Our starting design is a nanobody directed at CbpM, a putative chaperone-modulator protein from Legionella geestiana.

The target sequence: MKDEQNTLTGEQYFSLTLTEVCGSFGVTNSVILEMVEEGIVNAGTGQASEWVFDAIAITRIRTALHLHRDLGVNWAGAALALELLEELRIMRRQMSNPG

The starting nanobody: QVQLVETGGGSVQAGDSLTLSCAASERIPGVLVVGWYRQVPGKEREPVAALFVQIDLTNYADSVEGRFTISRDNAKNTMYLRMSSLKPEDTAVYYCAATAGRGGRGAYTYWGQGTQVTVSS

Residues are numbered sequentially along each chain, not by an antibody scheme. Every structure and every change in binding here is a computed prediction, unconfirmed by measurement.

The nanobody sits against a target loop and the helices beside it. Its Pro47, Ala50 and Phe52 gather around the target's Phe14, while Leu32 and Val33 in CDR1 rest on the target's helical Ala55. The rest of CDR2 spreads over target residues Leu16, Phe25, Ile58, Thr59 and Arg62, and the CDR3 backbone hydrogen-bonds to the target's Glu86 and Arg93. Each trial makes substitutions in the working design, our best so far, and is compared with it.

We begin with Val33 to Thr and Ala50 to Ser, and the predicted binding is greatly weakened. Val33 lies against the target's Ala55, and Ala50 against its Phe14. Both substitutions put a hydroxyl into a nonpolar contact, where it may give up water without finding a partner. No reliable pose emerges, so we keep the starting design.

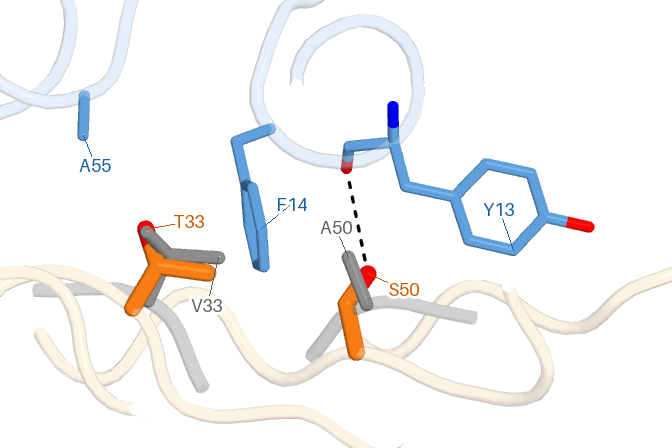
Val33 to Thr and Ala50 to Ser near target Tyr13, Phe14 and Ala55, with old side chains gray, new ones orange and target residues blue. These views use one predicted model apiece and draw its polar contacts as dashes; some don't hold up in repeat predictions, and the text doesn't count them.

Next, Arg105 to Ser with Thr109 to Asp is expected to make the binder less sticky toward the target. Arg105 bonds to the target's Glu86 through its backbone, which serine could also do, and Thr109 rests on the target's Tyr13. The variant cannot be placed with confidence, but shifting CDR3 toward negative charge may suit this acidic target poorly.

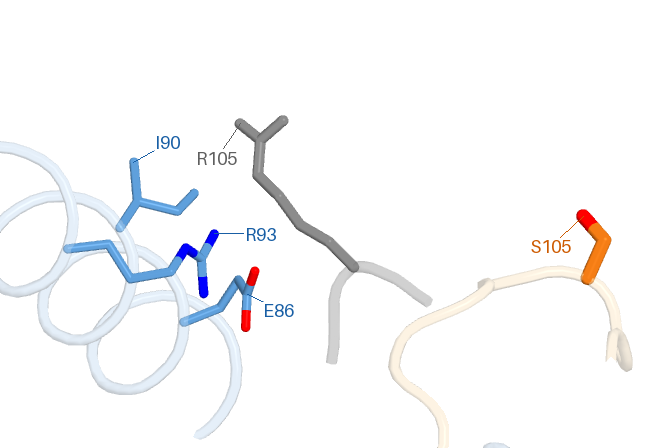
Arg105 to Ser, overlaid on the earlier pose, with target Glu86, Ile90 and Arg93.

The binder carrying Leu32 to Ser and Arg102 to His is computed to bind far less favorably than the working design. Leu32 covers the target's Ala55 and Ile56, and the backbone of Arg102 bonds to the target's Arg93. A small polar serine would probably leave that hydrophobic patch uncovered, though without a dependable pose we cannot separate the two effects.

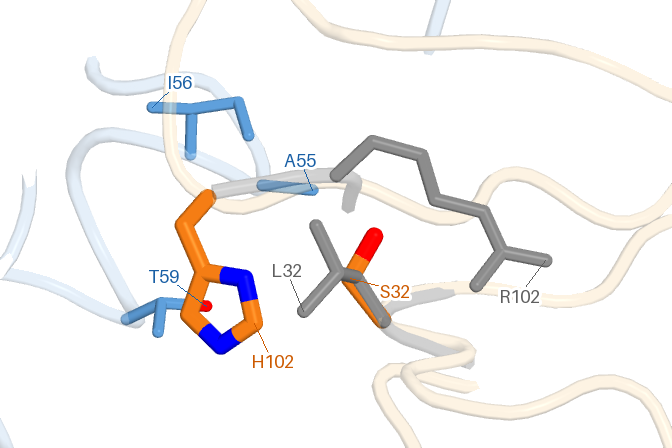
Leu32 to Ser and Arg102 to His, overlaid on the earlier pose, with target Ala55, Ile56 and Thr59.

Leu32 to Asn with Gly103 to Tyr gives a predicted loss in affinity. Asparagine is close to leucine in size, but offers a polar amide to the target's Ala55 and Ile56. Gly103 only grazes the target's Glu86, Arg89 and Arg93, yet its flexibility may help CDR3 turn. Again the placement is uncertain.

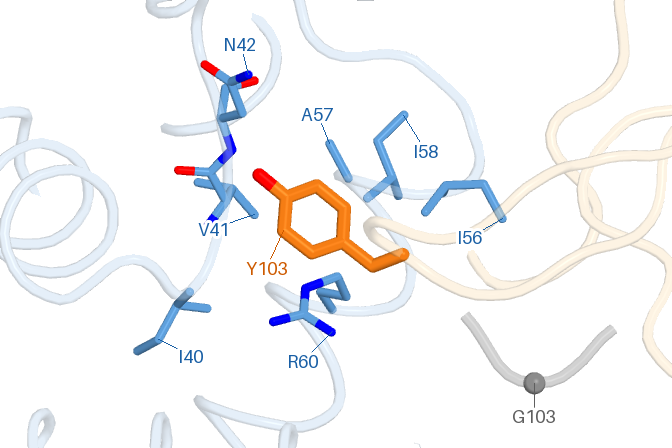
Gly103 to Tyr, overlaid on the earlier pose, with target Ile40 to Asn42, Ile56 to Ile58 and Arg60.

For Phe52 to Val and Ala107 to Ser, the prediction is much weaker binding. The ring of Phe52 spans the target's Phe14, Ser15, Leu16 and Ile58, while Ala107 touches the target's Ile56. Valine is hydrophobic but probably too short to bridge that site, and serine makes another nonpolar contact polar. No trustworthy complex results.

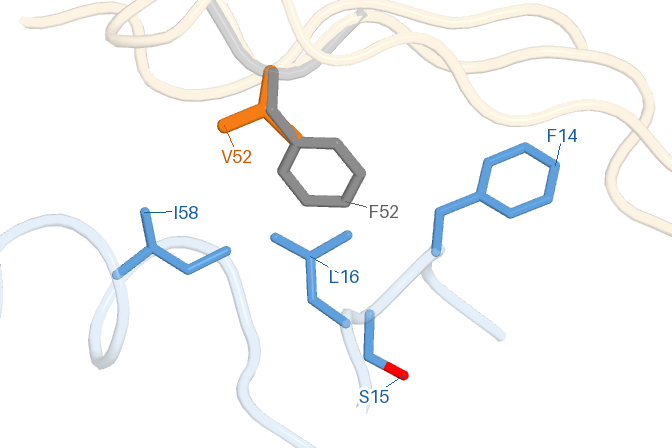
Phe52 to Val, overlaid on the earlier pose, with target Phe14, Ser15, Leu16 and Ile58.

Now take Asn59 to Leu and Tyr110 to Phe, which leave the modelled binder less sticky. Asn59 just brushes the target's Ser15, Leu16 and Glu20, and Tyr110 has no consistent contact. Leucine's side chain could not hydrogen-bond at this partly polar edge, but the variant's pose is unresolved and such faint contacts explain little.

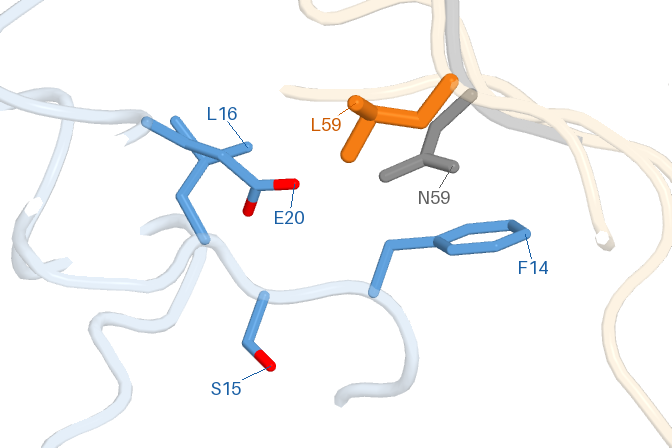
Asn59 to Leu beside target Phe14, Ser15, Leu16 and Glu20.

With Leu32 to Asn and Phe52 to Tyr, computed binding compares very unfavorably with the working design. The amide again faces the target's Ala55 and Ile56, and tyrosine brings a hydroxyl into the site lined by the target's Phe14, Leu16 and Ile58. Either could be costly to bury, and no convincing pose tells us which.

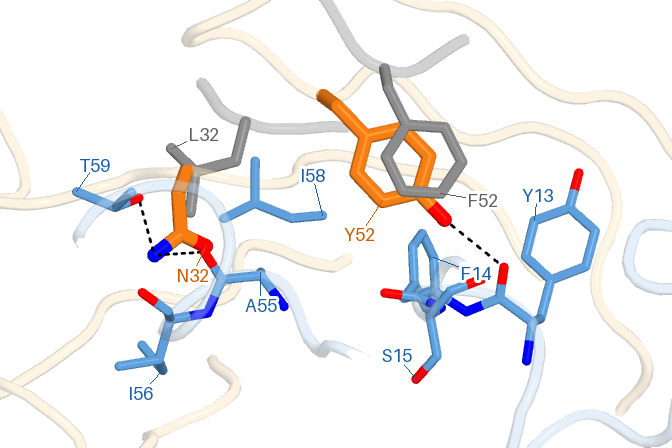
Leu32 to Asn and Phe52 to Tyr with target Tyr13 to Ser15, Ala55, Ile56, Ile58 and Thr59.

Ala50 to Leu with Phe52 to Lys brings a large predicted loss in affinity. Both original residues press on the target's Phe14. Leucine may crowd a space that alanine fits, and lysine trades a flat ring for a flexible, charged chain among hydrophobic neighbors. This variant has no settled pose either, so the starting design still stands.

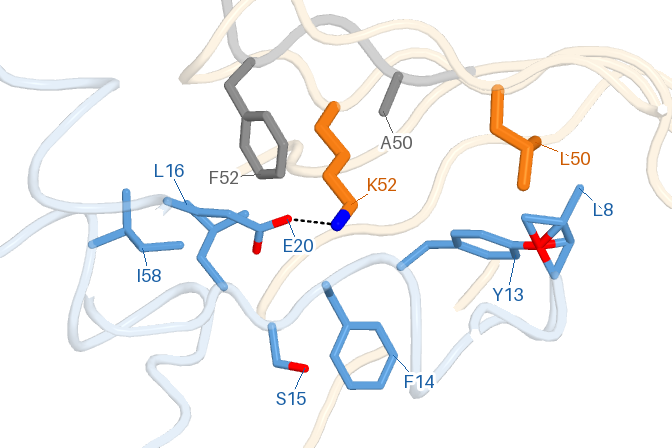
Ala50 to Leu and Phe52 to Lys with target Leu8, Tyr13 to Leu16, Glu20 and Ile58.

We try Gln54 to Ser with Gly106 to Thr, and predicted binding improves. Gln54 hydrogen-bonds to the target's Thr59 and leans on Thr59 and Arg62. Serine keeps the Thr59 contacts and adds a backbone hydrogen bond to Arg62. Thr106, like the glycine, only skims the target's Ile56, though it might stiffen CDR3. Elsewhere, the binder's Asn59 gains a hydrogen bond to the target's Glu20, while its Arg105 comes near the target's like-charged Arg60. We cannot divide the credit, and both substitutions enter the working design.

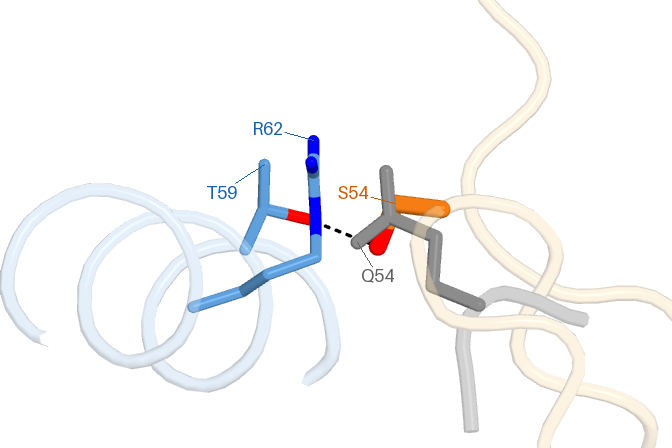
Gln54 to Ser beside target Thr59 and Arg62.

Ile55 to Tyr with Tyr108 to Glu makes the binder less sticky in the model. Ile55 nestles against the target's Phe25, Ile58 and Arg62. Tyrosine retains Phe25 and Arg62 but loses Ile58, and the binder's neighboring Ser54 loses its bond to the target's Thr59. Position 108 makes no lasting contact either way. A compact branched side chain seems to fit position 55 better, although the added charge may also matter. We keep neither.

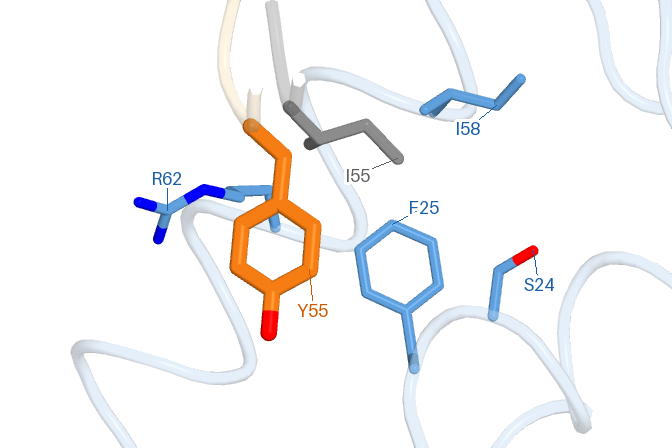
Ile55 to Tyr with target Ser24, Phe25, Ile58 and Arg62.

The binder carrying Phe52 to Asn and Thr106 to Asn is predicted to bind much less favorably. Phe52 by now reaches the target's Ala55 as well as Phe14, Ser15, Leu16 and Ile58, whereas Thr106 hardly meets the target's Ile56. There is no credible new pose, but replacing the ring with a small amide is the likelier cause.

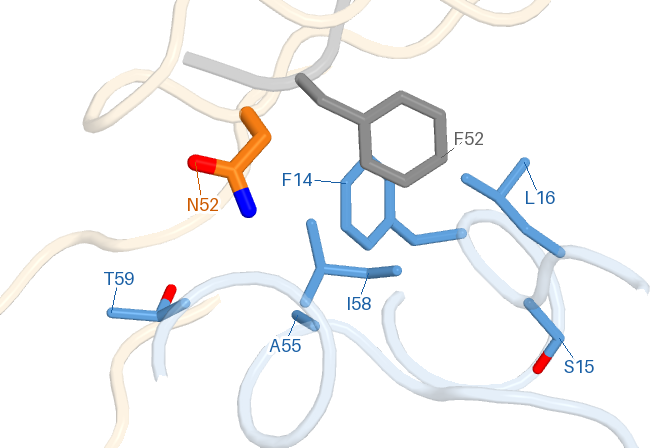
Phe52 to Asn with target Phe14 to Leu16, Ala55, Ile58 and Thr59.

Phe52 to Trp with Ala97 to Leu yields a predicted gain in affinity. Tryptophan keeps all of phenylalanine's contacts and extends to the target's Asp54. Alanine at 97 touches the target's Phe14, and leucine reaches Tyr13 too. The binder's Asn59 loses its contacts with the target's Leu16 and Glu20, but fuller hydrophobic packing around Phe14 plausibly outweighs that. Both substitutions are carried forward.

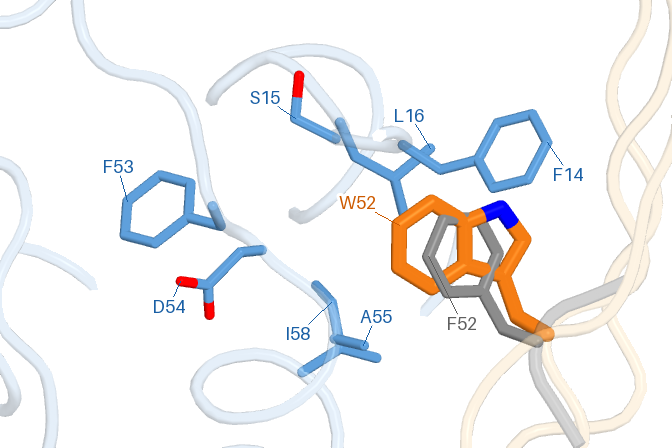
Phe52 to Trp with target Phe14 to Leu16, Phe53 to Ala55 and Ile58.

Then come Val33 to Trp and Leu97 to Trp, and the computed binding is sharply weakened. Val33 now touches the target's Phe14 and Ala55, and Leu97 its Tyr13 and Phe14. The variant finds no reliable placement. Two more indole rings probably overfill the space around Phe14, so we set them aside.

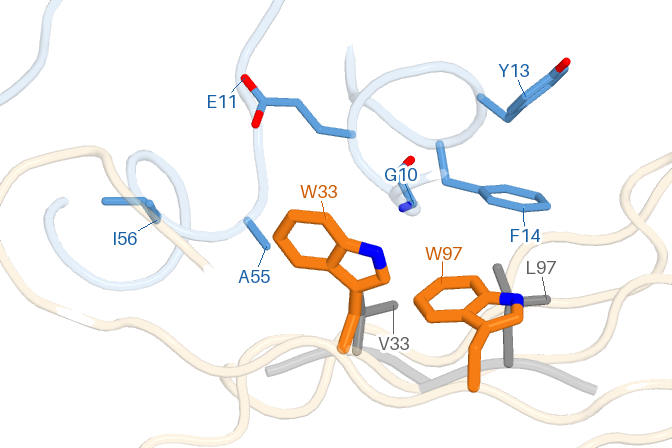
Val33 to Trp and Leu97 to Trp with target Gly10, Glu11, Tyr13, Phe14, Ala55 and Ile56.

Gly35 to Leu with Thr106 to Val is expected to leave the binder far less sticky. Gly35 lies just within reach of the target's Phe14, and Thr106 of its Ile56. Valine is about the size of threonine, whereas leucine may take up room that Phe14 needs. With no clear pose, that remains an inference.

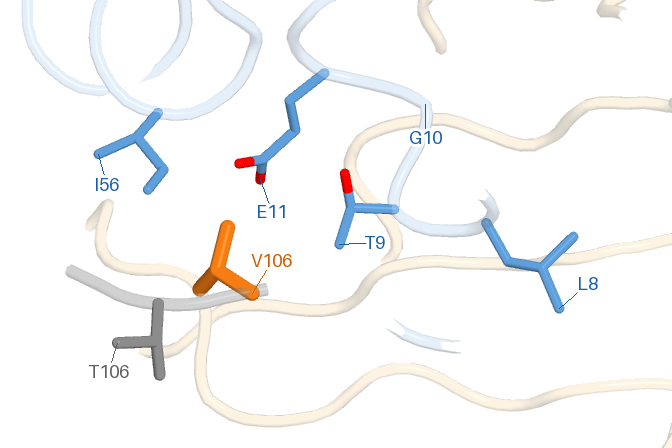
Thr106 to Val with target Leu8 to Glu11 and Ile56.

With Val33 to Met and Ser54 to Tyr, the binder is computed to bind far less favorably than the working design. Methionine keeps valine's contact with the target's Phe14 but loses Ala55. Tyrosine lies against the target's Thr59 and Arg62, without serine's backbone bond to Arg62. The pose shifts, and the binder's Ile55, Leu97 and Ala107 lose the target's Arg62, Tyr13 and Gln12 respectively. The longer side chains seem to unseat the nanobody, and neither is kept.

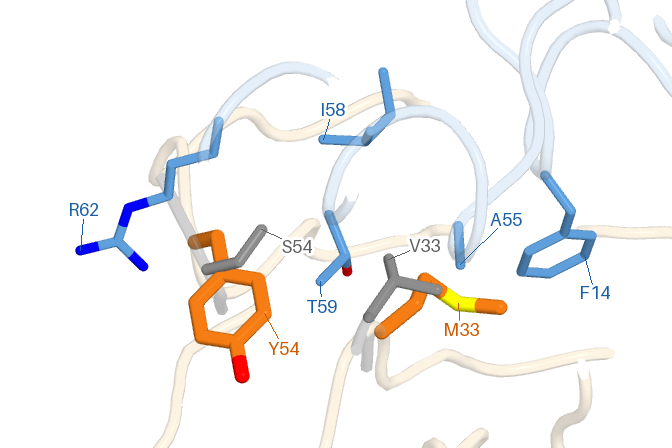
Val33 to Met and Ser54 to Tyr with target Phe14, Ala55, Ile58, Thr59 and Arg62.

Ser54 to Gln with Leu57 to Phe gives a predicted gain in affinity. Serine at this point engages only the target's Arg62. The restored glutamine keeps that backbone bond, and hydrogen-bonds and packs against the target's Thr59. Leu57 touches only the target's Leu16, while phenylalanine also covers its helical Glu20 and Ser24. The binder's Asn59 now bonds to the backbone of the target's Ser15 and rests on Leu16, though the binder's Ile55 slips off Arg62. The broader CDR2 contact probably accounts for the gain, and we adopt both.

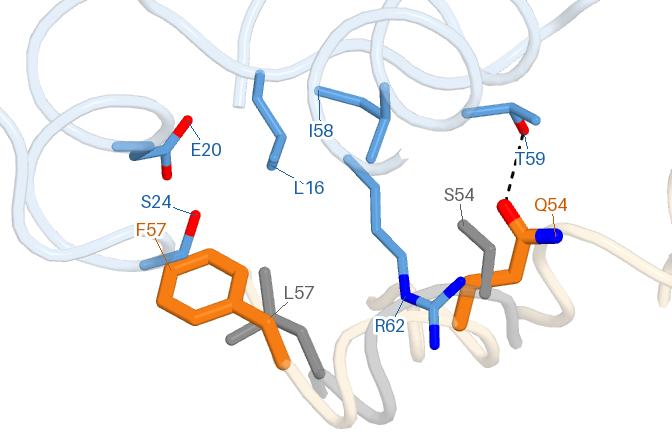
Ser54 to Gln and Leu57 to Phe with target Leu16, Glu20, Ser24, Ile58, Thr59 and Arg62.

For Gln54 to Glu and Leu97 to Ala, predicted binding is weakened. Glutamate still hydrogen-bonds to the target's Thr59, but it merely packs against Arg62, losing the backbone bond and forming no salt bridge. Alanine gives up the target's Tyr13 and scarcely reaches Phe14. As the pose shifts, the binder's Tyr37 moves its hydrogen bond from the backbone of Tyr13 to that of Phe14, and its Trp111 loses Tyr13. Looser packing on this target loop may well contribute, and the working design stays as it is.

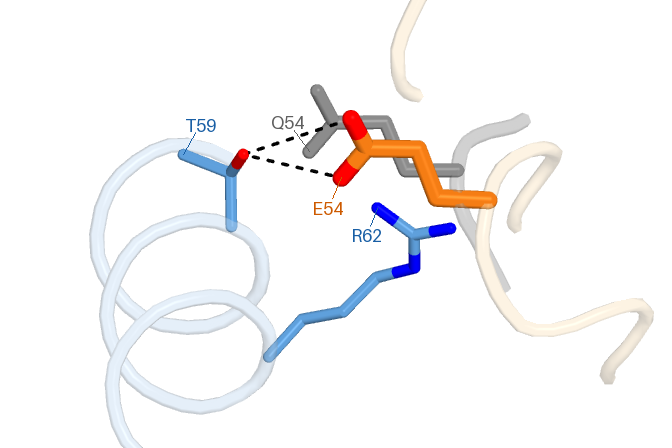
Gln54 to Glu beside target Thr59 and Arg62.

The best design overall therefore carries Phe52 to Trp, Leu57 to Phe, Ala97 to Leu and Gly106 to Thr, with position 54 back at glutamine. It is predicted to bind far better than the start, with a confidently modelled interface.

Its sequence: QVQLVETGGGSVQAGDSLTLSCAASERIPGVLVVGWYRQVPGKEREPVAALWVQIDFTNYADSVEGRFTISRDNAKNTMYLRMSSLKPEDTAVYYCLATAGRGGRTAYTYWGQGTQVTVSS

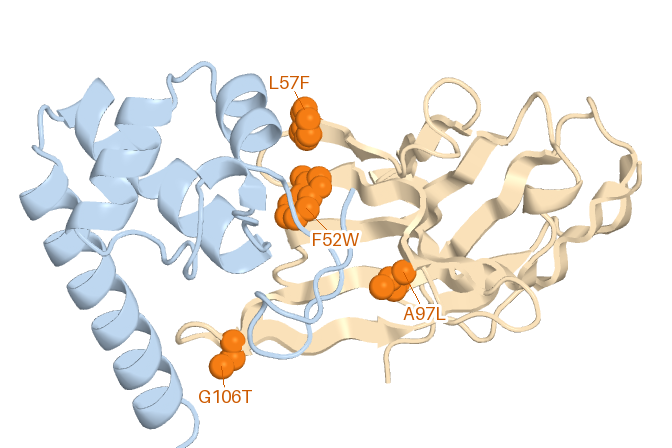
The whole final complex, with the target pale blue, the binder pale orange and side chains that differ from the start as orange spheres.

So what does this target want? The predictions favor a fitted hydrophobic cradle for its Tyr13 and Phe14: a large aromatic at binder position 52, best as tryptophan, leucine at 97, and small residues at 33, 35 and 50, with the binder's Tyr37 bonding to the target's backbone. Against the target's helices, they favor leucine at binder position 32, isoleucine at 55 and phenylalanine at 57.

Around the rim they favor neutral hydrogen-bonding side chains: the binder's Gln54 for the target's Thr59, and its Asn59 for the target's Ser15 and Glu20. In CDR3, Gly104 bonds through its backbone to the target's Glu86, and Arg105 forms a salt bridge with the target's Glu83, despite lying near its Arg60.

The predictions argue against small or polar residues at binder positions 32 and 52, hydroxyls or extra bulk at 33 and 50, leucine at 35, tyrosine at 54 or 55, tryptophan at 97 and added negative charge. Since every substitution was tested with a partner, these preferences are inferences, most convincing where several trials agree.